# An antibody Fv against a bacterial PepSY domain-containing protein

The target is a PepSY domain-containing protein from bacteria: MPDRTTLCVGDRIRLLAVPACDLAQREREIAAGNVNPNATATVIERIIANDPIVTIERVDKFGAAWFEVEFAEADGIHYHSLTILDDESWERLDP

The starting Fv, numbered sequentially along its heavy (H:) and light (L:) chains, is: VH: QVQLQESGPGLVAPSQSLSITCTVSGFSLSDARLNWVRQPPGKGLEWLGMIFRKGDVAYNSALKSRLSISKDNSKSQVFLKMNSLHTDDTARYYCARSQSFAPRYWGQGTTVTVSS VL: DIVLTQSPASLSASVGETVTITCRASGNLDNKVAWYQQKQGKSPQLLVYYADELADGVPSRFSGSGSGTQYSLKINSLQPDDFGSYYCQHDDQGRITFGGGTKLEIK

Predicted starting complex, target first:
């Protein structure tokens, strides 16, 4: 199982899949009639389809590693911050 | 070692254009977001714009019509162009690499004086 | 656009004192706030980001706090090297705003 506690700023990882918890949350939001169910899952799918390699931008005070991505939208640049989970949805790349 | 260095013209006449180059080392420009920030003498910091990893740009809305930011990943260079200069554009101009939402690694800056 | 108002604009204090600088926003910043120190003639240096997370290498006598529309930078036990200007900063979907700055002078 990948261990996010060893990630440092500047480390590169490959996203392999949408985390199971985000897929489950998407299903719950769909059932509740949410117009935009689980934006995190949608962002991760978009990253994987375009370029699955991301760089760790921040390790927060709780030890969580975060990466950021940006997309050009009709109304400007939108970007998202997402954290890495202790699961098999990602793999570390060598330096 | 992340390093950034600005190079600009020094003295420019009003109504002309300003071009400044930021040369970076210690990281790949294709993995980074780069900001331009200026500081008039004795005054505060003013953000000019940011070029994102894939080349999209966000600009300070008040200055957008006069600004152009671009880059060349293979040369490790980011460029700022500002048109229609006024004496109020006299400032020290910085480039800075973001870590998350915050400009973290700064160049030394280059002073541009707009004077007739 | 979000407006950041820093206070005070200038401040004099003695070595060993504790000072607090505030940053007030025209809208909710959702803790996306950074603080910078700039010494005379030098580039800004990041001190704090995400409201209360110290940047690497920053002494623990610096601390950030706040939520919503009001944030603070606290400097405990002032040292002579803390003299300079301080700025808060926010990022609203890629549009960066700096506060007007606070000049800290040592008495």
């Amino acid at each position: 199982m990948p261990d996010r506690t060893t990630l440092c700023v500047g480390d590169r990882i490959r996203l392999l899949a949408v985390p199971a918890c985000d897929l489950a949350q998407r299903e719950r939001e769909i059932a509740a009639g949410n117009v935009n169910p689980n934006a995190t899952a949608t962002v991760i799918e978009r990253i994987i389809a375009n370029d699955p390699i991301v760089t760790i931008e921040r390790v927060d005070k709780f030890g969580a590693a975060w990466f950021e991505v940006e997309f050009a939208e009709a109304d400007g640049i939108h970007y998202h911050s997402l954290t890495i989970l202790d699961d098999e949805s990602w793999e570390r790349l060598d330096p | 070692q992340v390093q950034l260095q600005e190079s600009g013209p020094g003295l420019v006449a009003p109504s002309q254009s300003l071009s400044i180059t930021c040369t970076v080392s210690g990281f790949s420009l294709s993995d980074a977001r780069l900001n331009w920030v200026r500081q008039p003498p004795g005054k505060g910091l003013e953000w000019l714009g940011m070029i994102f990893r894939k080349g999209d740009v966000a600009y300070n809305s008040a200055l957008k019509s006069r600004l152009s930011i671009s880059k060349d990943n293979s040369k490790s260079q980011v460029f700022l162009k500002m048109n229609s200069l006024h004496t109020d554009d006299t400032a020290r101009y910085y480039c800075a690499r973001s870590q998350s939402f915050a400009p973290r690694y700064w160049g030394q800056g280059t002073t541009v004086t707009v004077s007739s | 656009d979000i407006v950041l108002t820093q206070s005070p604009a200038s401040l004099s204090a003695s070595v060993g004192e504790t000072v607090t600088i505030t940053c007030r926003a025209s809208g909710n910043l959702d803790n996306k706030v950074a603080w910078y120190q700039q010494k005379q003639g030098k580039s800004p240096q990041l001190l704090v980001y995400y409201a209360d997370e110290l940047a690497d290498g920053v002494p623990s006598r610096f601390s950030g706090s706040g939520s919503g529309t009001q944030y603070s930078l606290k400097i405990n036990s002032l040292q002579p090297d803390d003299f300079g200007s301080y700025y808060c900063q926010h990022d609203d979907q890629g549009r960066i705003t700096f506060g007007g700055g606070t000049k800290l002078e040592i008495k």

All structures and binding effects described here come from computation, not experiment.

## The heavy chain around target Glu68 and Tyr79

The first variant combines H:Q99L, H:F101Y and L:Q93S. H:Gln99 hydrogen-bonds to the backbone of target Glu57 (target residues carry no prefix). H:Phe101 only grazes Glu68 and Tyr79, as L:Gln93 does Ile77, His78 and Tyr79.

Computed binding goes up, and the variant becomes the current lead. H:Leu99 rests against Glu57 and H:Tyr101 against Glu68 and Tyr79, while L:Ser93 stays peripheral. Salt bridges form from H:Asp31 to Arg12 and from H:Arg33 to Glu70, and one from L:Glu53 to Arg58 disappears. Closer CDR-H3 packing may help, but no substitution can be credited alone.

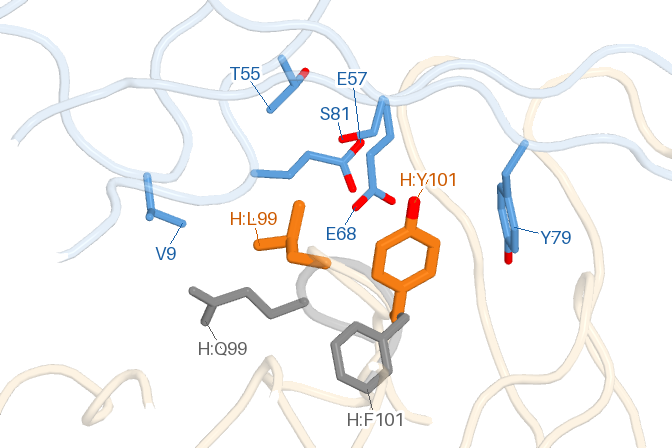
H:F101Y and H:Q99L near Glu57, Glu68 and Tyr79, with old side chains gray, new ones orange and target residues blue. Throughout, dashed lines are the polar contacts of just the one model drawn; the text goes by what most predictions agree on, which may be fewer bonds.

Next come H:D31K, H:R33F and H:A58T. H:Asp31 pairs with Arg12, and H:Arg33 forms salt bridges with Glu57, Glu68 and Glu70 while lying against Tyr79. H:Ala58 has no stable contact.

The variant ranks far worse and is set aside. No reliable binding mode emerges, so the cause is uncertain, although removing both charged partners together could contribute.

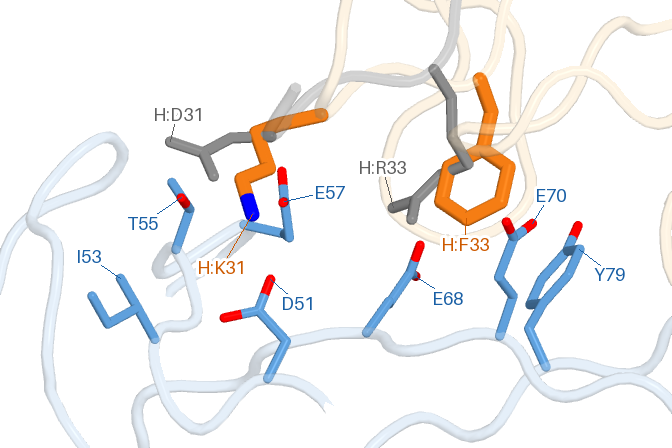
H:R33F and H:D31K near Glu57, Glu68, Glu70 and Tyr79.

H:R33F now appears with H:S98L and H:R104N, again replacing the arginine that faces the glutamates. In CDR-H3, H:Ser98 makes no lasting contact and H:Arg104 just brushes Val9.

This set comes out ahead in the prediction and is carried forward. The binder shifts on the target: H:Phe33 lies across Glu68, Glu70 and Tyr79, H:Leu98 meets Tyr79, and H:Asn104 hydrogen-bonds to Arg58. H:Phe52 reaches His78, and H:Lys54 gains a backbone hydrogen bond with Glu70. The H:Asp31–Arg12 and H:Arg53–Glu70 salt bridges are lost, as is the packing of H:Leu99 on Glu57. Nonpolar contact around Tyr79 plausibly compensates, since exposed salt bridges compete with water and often contribute little.

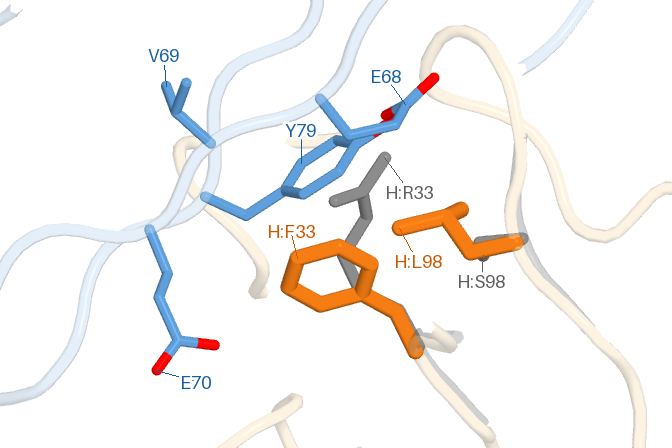
H:R33F and H:S98L beside Glu68, Glu70 and Tyr79, with the old binder laid onto the new pose.

H:D31K is then tried alone, at a CDR-H1 aspartate that now has no stable partner.

The substitution is predicted to be advantageous and joins the current lead. H:Lys31 finds no stable partner either, so contacts do not explain the gain. Long-range attraction to an acidic target is one possibility. Both H:D31K and H:R33F belonged to the unfavorable second variant, which shows how little a group's result says about its members.

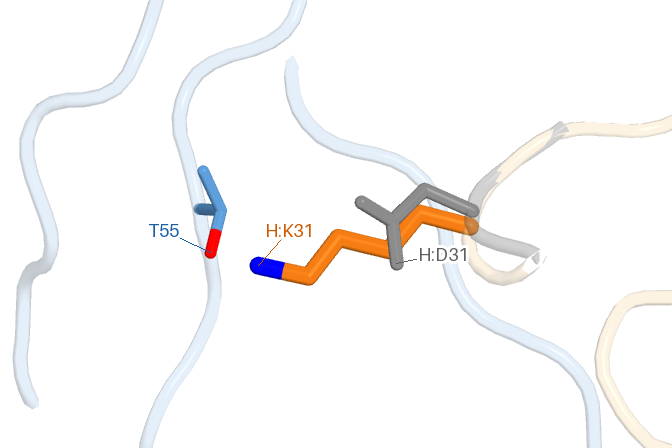
H:D31K in the vicinity of Thr55.

## CDR-H2 and its neighbors along the Glu70–Ile77 surface

The following variant carries H:F52Q, H:D56N and H:S100T. H:Phe52 covers Glu70, Ile77, His78 and Tyr79, and H:Asp56 touches Ile77 close to the like charge of Glu70. H:Ser100 hydrogen-bonds to Arg58, contacts Trp66, and makes backbone hydrogen bonds with Glu68 and Tyr79.

The result is a large predicted loss, with no dependable pose, and the current lead stands. Glutamine may be a poor replacement for a broad aromatic face, but the other substitutions could be equally responsible.

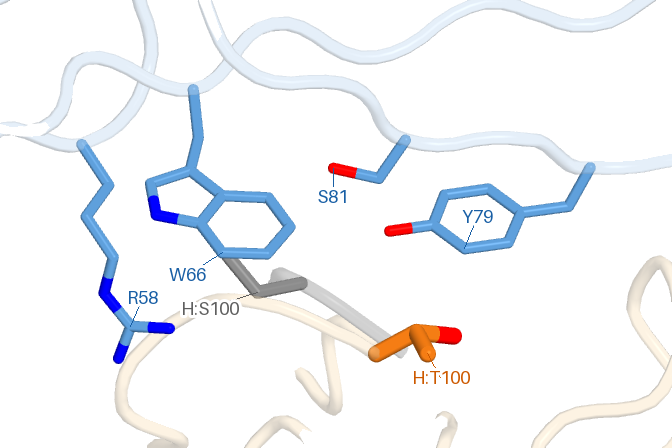
H:S100T among Arg58, Trp66 and Tyr79, laid onto the lead's pose.

Another combines H:F33R, H:F52W and L:R95K. The two phenylalanines share the surface around Glu70 and Tyr79, while L:Arg95 hydrogen-bonds to the Ile77 backbone.

Computed binding goes down sharply, and none is kept. The complex cannot be modelled with confidence. Arginine may no longer suit H:33 in the shifted pose, tryptophan may be too large, or lysine may miss the backbone bond.

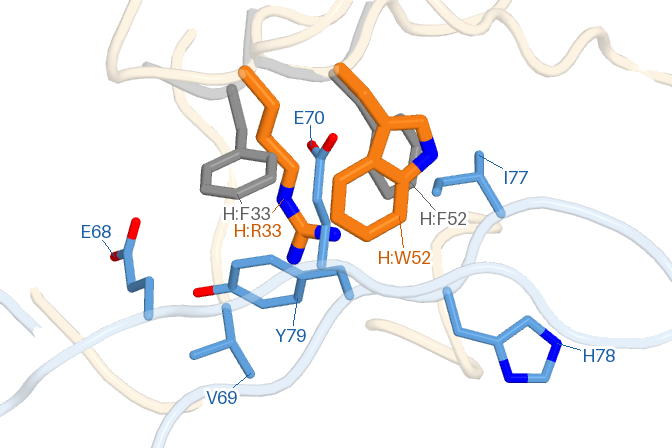
H:F52W and H:F33R near Glu68, Glu70, Ile77 and Tyr79, laid onto the lead's pose.

H:L99F changes a single CDR-H3 residue, a leucine now only lightly in touch with Glu57, Arg58, Glu68 and Tyr79.

It ranks far worse, so leucine stays. The ring does settle against Arg58 and Glu68, but the H:Arg97–Glu57 salt bridge, the H:Tyr101–Trp66 packing and the H:Asn104–Arg58 hydrogen bond all vanish. The added bulk apparently wins local contact by displacing the rest of the loop.

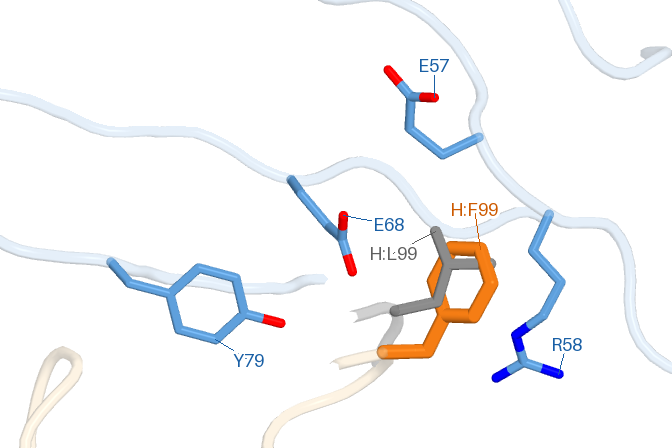
H:L99F among Glu57, Arg58, Glu68 and Tyr79.

H:F33I, H:D56S and L:G94S follow together. H:Phe33 spans Glu68, Glu70 and Tyr79, H:Asp56 leans on Ile77, and L:Gly94 skims Tyr79.

The variant falls far behind in the prediction and is dropped. With no credible pose, explanations are tentative: isoleucine lacks the flat face of phenylalanine, and serine restricts backbone shapes that glycine allows.

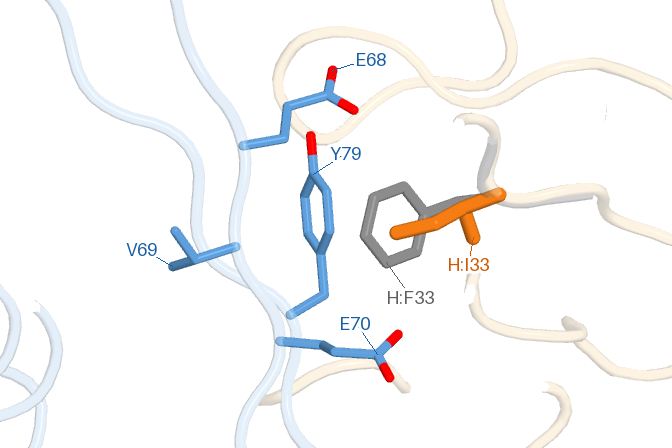
H:F33I beside Glu68, Glu70 and Tyr79, laid onto the lead's pose.

The next set is H:D56Y, H:L99Q and L:R95P. It replaces the aspartate and arginine that contact Ile77, and returns the lightly engaged H:Leu99 to its starting glutamine.

Together these are predicted to be severely damaging, leaving the lead unchanged and the binding mode unresolved. Proline cannot donate the hydrogen bond that arginine supplied and may reshape CDR-L3, though its share of the loss is unknown.

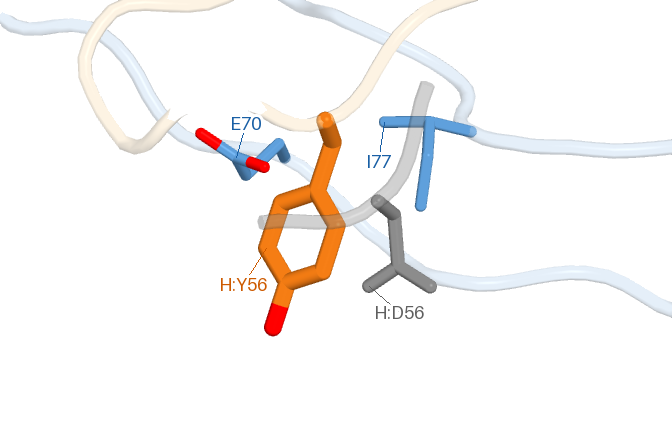
H:D56Y next to Glu70 and Ile77.

## Light-chain contacts with Tyr79 and Trp66

L:L54M, L:D91E and L:R95Y alter only the light chain. L:Leu54 is marginally in contact with Lys61, L:Asp91 sits against Tyr79, and L:Arg95 bonds to the Ile77 backbone.

A large predicted loss follows, and the set is discarded. L:Met54 remains marginal, L:Glu91 only grazes Tyr79, and L:Tyr95 has no stable contact. H:Phe33 also leaves Glu68. CDR-L3 seems to lose its hold on the target strand, and conserving the charge at L:91 does not preserve that residue's packing.

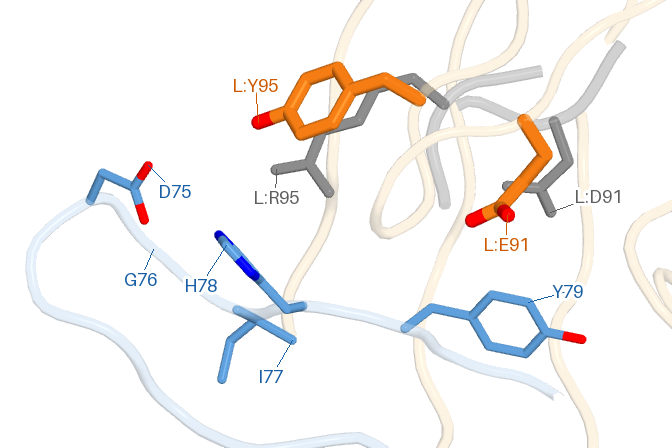
L:R95Y and L:D91E beside Ile77, His78 and Tyr79.

H:F33L, H:S100T and L:Y49F are all chemically conservative. H:Phe33 covers Glu68, Glu70 and Tyr79. H:Ser100 links Arg58 and Trp66 with Glu68 and Tyr79, and the framework residue L:Tyr49 lies against Arg58 and Trp66.

The variant ranks far worse and is not adopted. L:Phe49 keeps its partners, but H:Leu33 reaches only Tyr79, and H:Thr100 adds packing on Arg58 while losing the backbone bond to Tyr79. CDR-H2 also gives up its His78 contact and the H:Lys54 bond to Glu70. These losses point toward the heavy-chain substitutions without separating them.

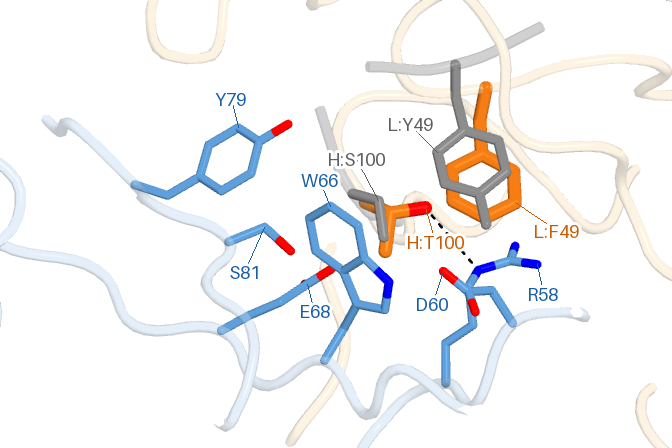
H:S100T and L:Y49F around Arg58, Trp66, Glu68 and Tyr79.

## The glutamates and the heavy-chain loops facing them

H:D56K, made alone, reverses the charge of the residue that touches Ile77 and lies near Glu70.

Computed binding goes down steeply, and aspartate is retained. No trustworthy pose is found, and the lead's contacts offer no explanation, since lysine should relieve the repulsion. Asparagine, serine and tyrosine here also appeared only in unfavorable variants, so the aspartate may support the shape of CDR-H2.

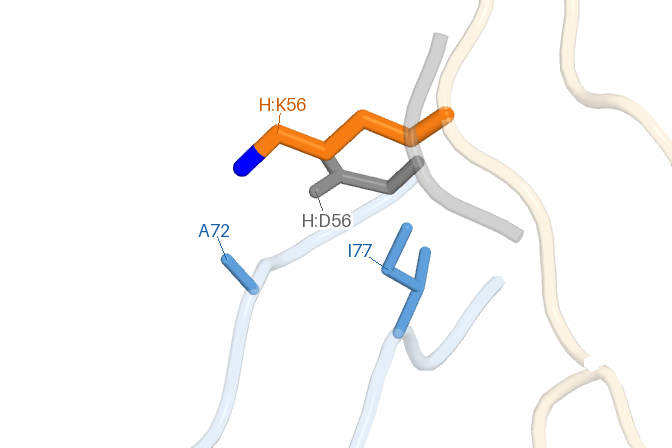
H:D56K near Ala72 and Ile77.

H:R97K comes with H:Y101A and L:L54V. H:Arg97 pairs with Glu57, and L:Leu54 brushes Lys61. H:Tyr101 nestles among Trp66, Tyr79, His80 and Ser81, hydrogen-bonding through its own backbone to Tyr79 and also to the backbone of Ser81.

The combination comes out far behind in the prediction, without a settled pose, and is rejected. Removing the extensively engaged tyrosine ring is the most plausible cause, although it is not tested alone.

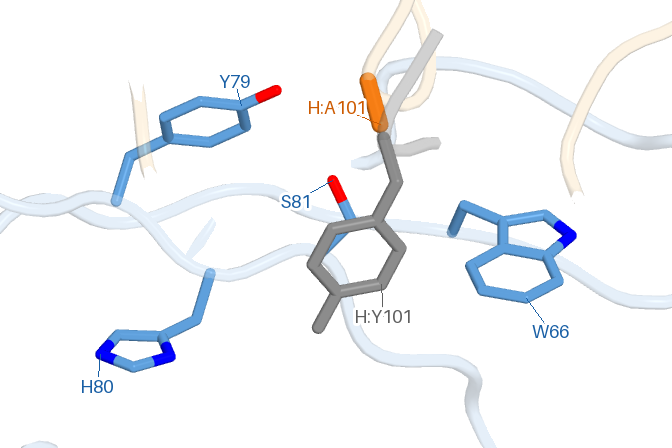
H:Y101A among Trp66, Tyr79, His80 and Ser81.

A further variant joins H:R53L, L:Y50L and L:R95N. H:Arg53 forms a salt bridge with Glu57, bonds to the Glu68 backbone, and holds Glu70 by packing and a backbone hydrogen bond. L:Tyr50 contacts Trp66, and L:Arg95 the Ile77 backbone.

This is predicted to be strongly damaging, and the lead remains. No convincing complex is obtained. Leucine cannot reproduce the polar side-chain bonds of H:Arg53, but shortening both light-chain residues may matter too.

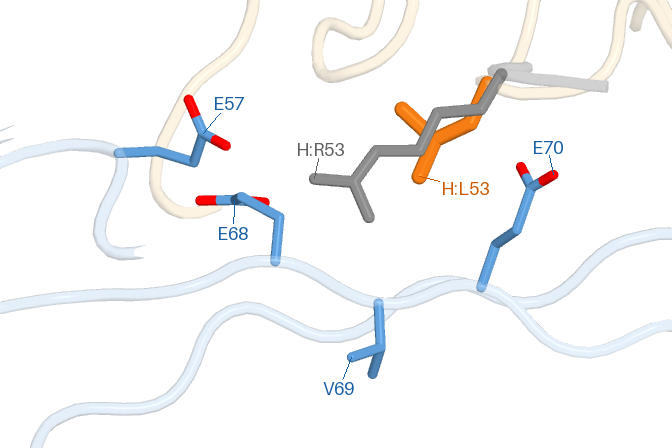
H:R53L near Glu57, Glu68 and Glu70.

H:L99H returns to the leucine that skims Glu57, Arg58, Glu68 and Tyr79.

It ranks worse, though less severely than phenylalanine, and is not kept. H:His99 hydrogen-bonds to Glu68, and L:Tyr49 gains a bond to Arg58. However, the H:Arg97–Glu57 salt bridge breaks, and H:Ser100 and H:Tyr101 both leave Trp66. Either ring at H:99 thus seems to disturb neighboring contacts worth more than those it adds.

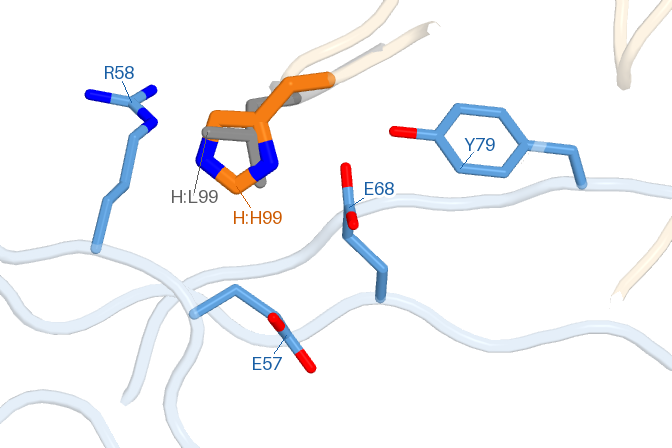
H:L99H among Glu57, Arg58, Glu68 and Tyr79.

## The assembled interface

The best design overall is the fourth variant, carrying H:D31K, H:R33F, H:S98L, H:Q99L, H:F101Y, H:R104N and L:Q93S. It ranks far better than the start, and its interface is predicted with confidence.

Its sequence is: VH: QVQLQESGPGLVAPSQSLSITCTVSGFSLSKAFLNWVRQPPGKGLEWLGMIFRKGDVAYNSALKSRLSISKDNSKSQVFLKMNSLHTDDTARYYCARLLSYAPNYWGQGTTVTVSS VL: DIVLTQSPASLSASVGETVTITCRASGNLDNKVAWYQQKQGKSPQLLVYYADELADGVPSRFSGSGSGTQYSLKINSLQPDDFGSYYCQHDDSGRITFGGGTKLEIK

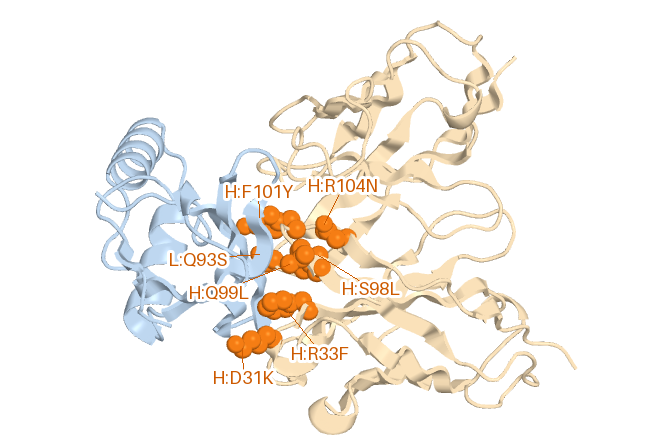
The final complex, with the target pale blue, the binder pale orange and side chains that differ from the start as orange spheres.

The predictions favor a binder that surrounds target Tyr79 and the neighboring strand surface with aromatic and nonpolar side chains: phenylalanine at H:33 and H:52, leucine at H:98 and tyrosine at H:101. The short L:Asp91 adds packing on Tyr79, and the tyrosines at H:101, L:49 and L:50 cover Trp66.

Polar contacts appear to fix the alignment. The favored arrangement has arginines at H:53 and H:97 for Glu57, asparagine at H:104 for Arg58, and arginine at L:95 for the Ile77 backbone. Serines at H:100 and L:93, together with H:Tyr101, make backbone hydrogen bonds to Tyr79. Most of these preferences rest on grouped substitutions and remain provisional.

The single substitutions give the clearest guidance. The predictions favor lysine over aspartate at H:31, and argue against lysine at H:56 and against phenylalanine or histidine at H:99. They also caution against relieving an apparent repulsion on charge alone, or adding a contact at the expense of those that CDR-H3 already makes with Glu57 and Trp66.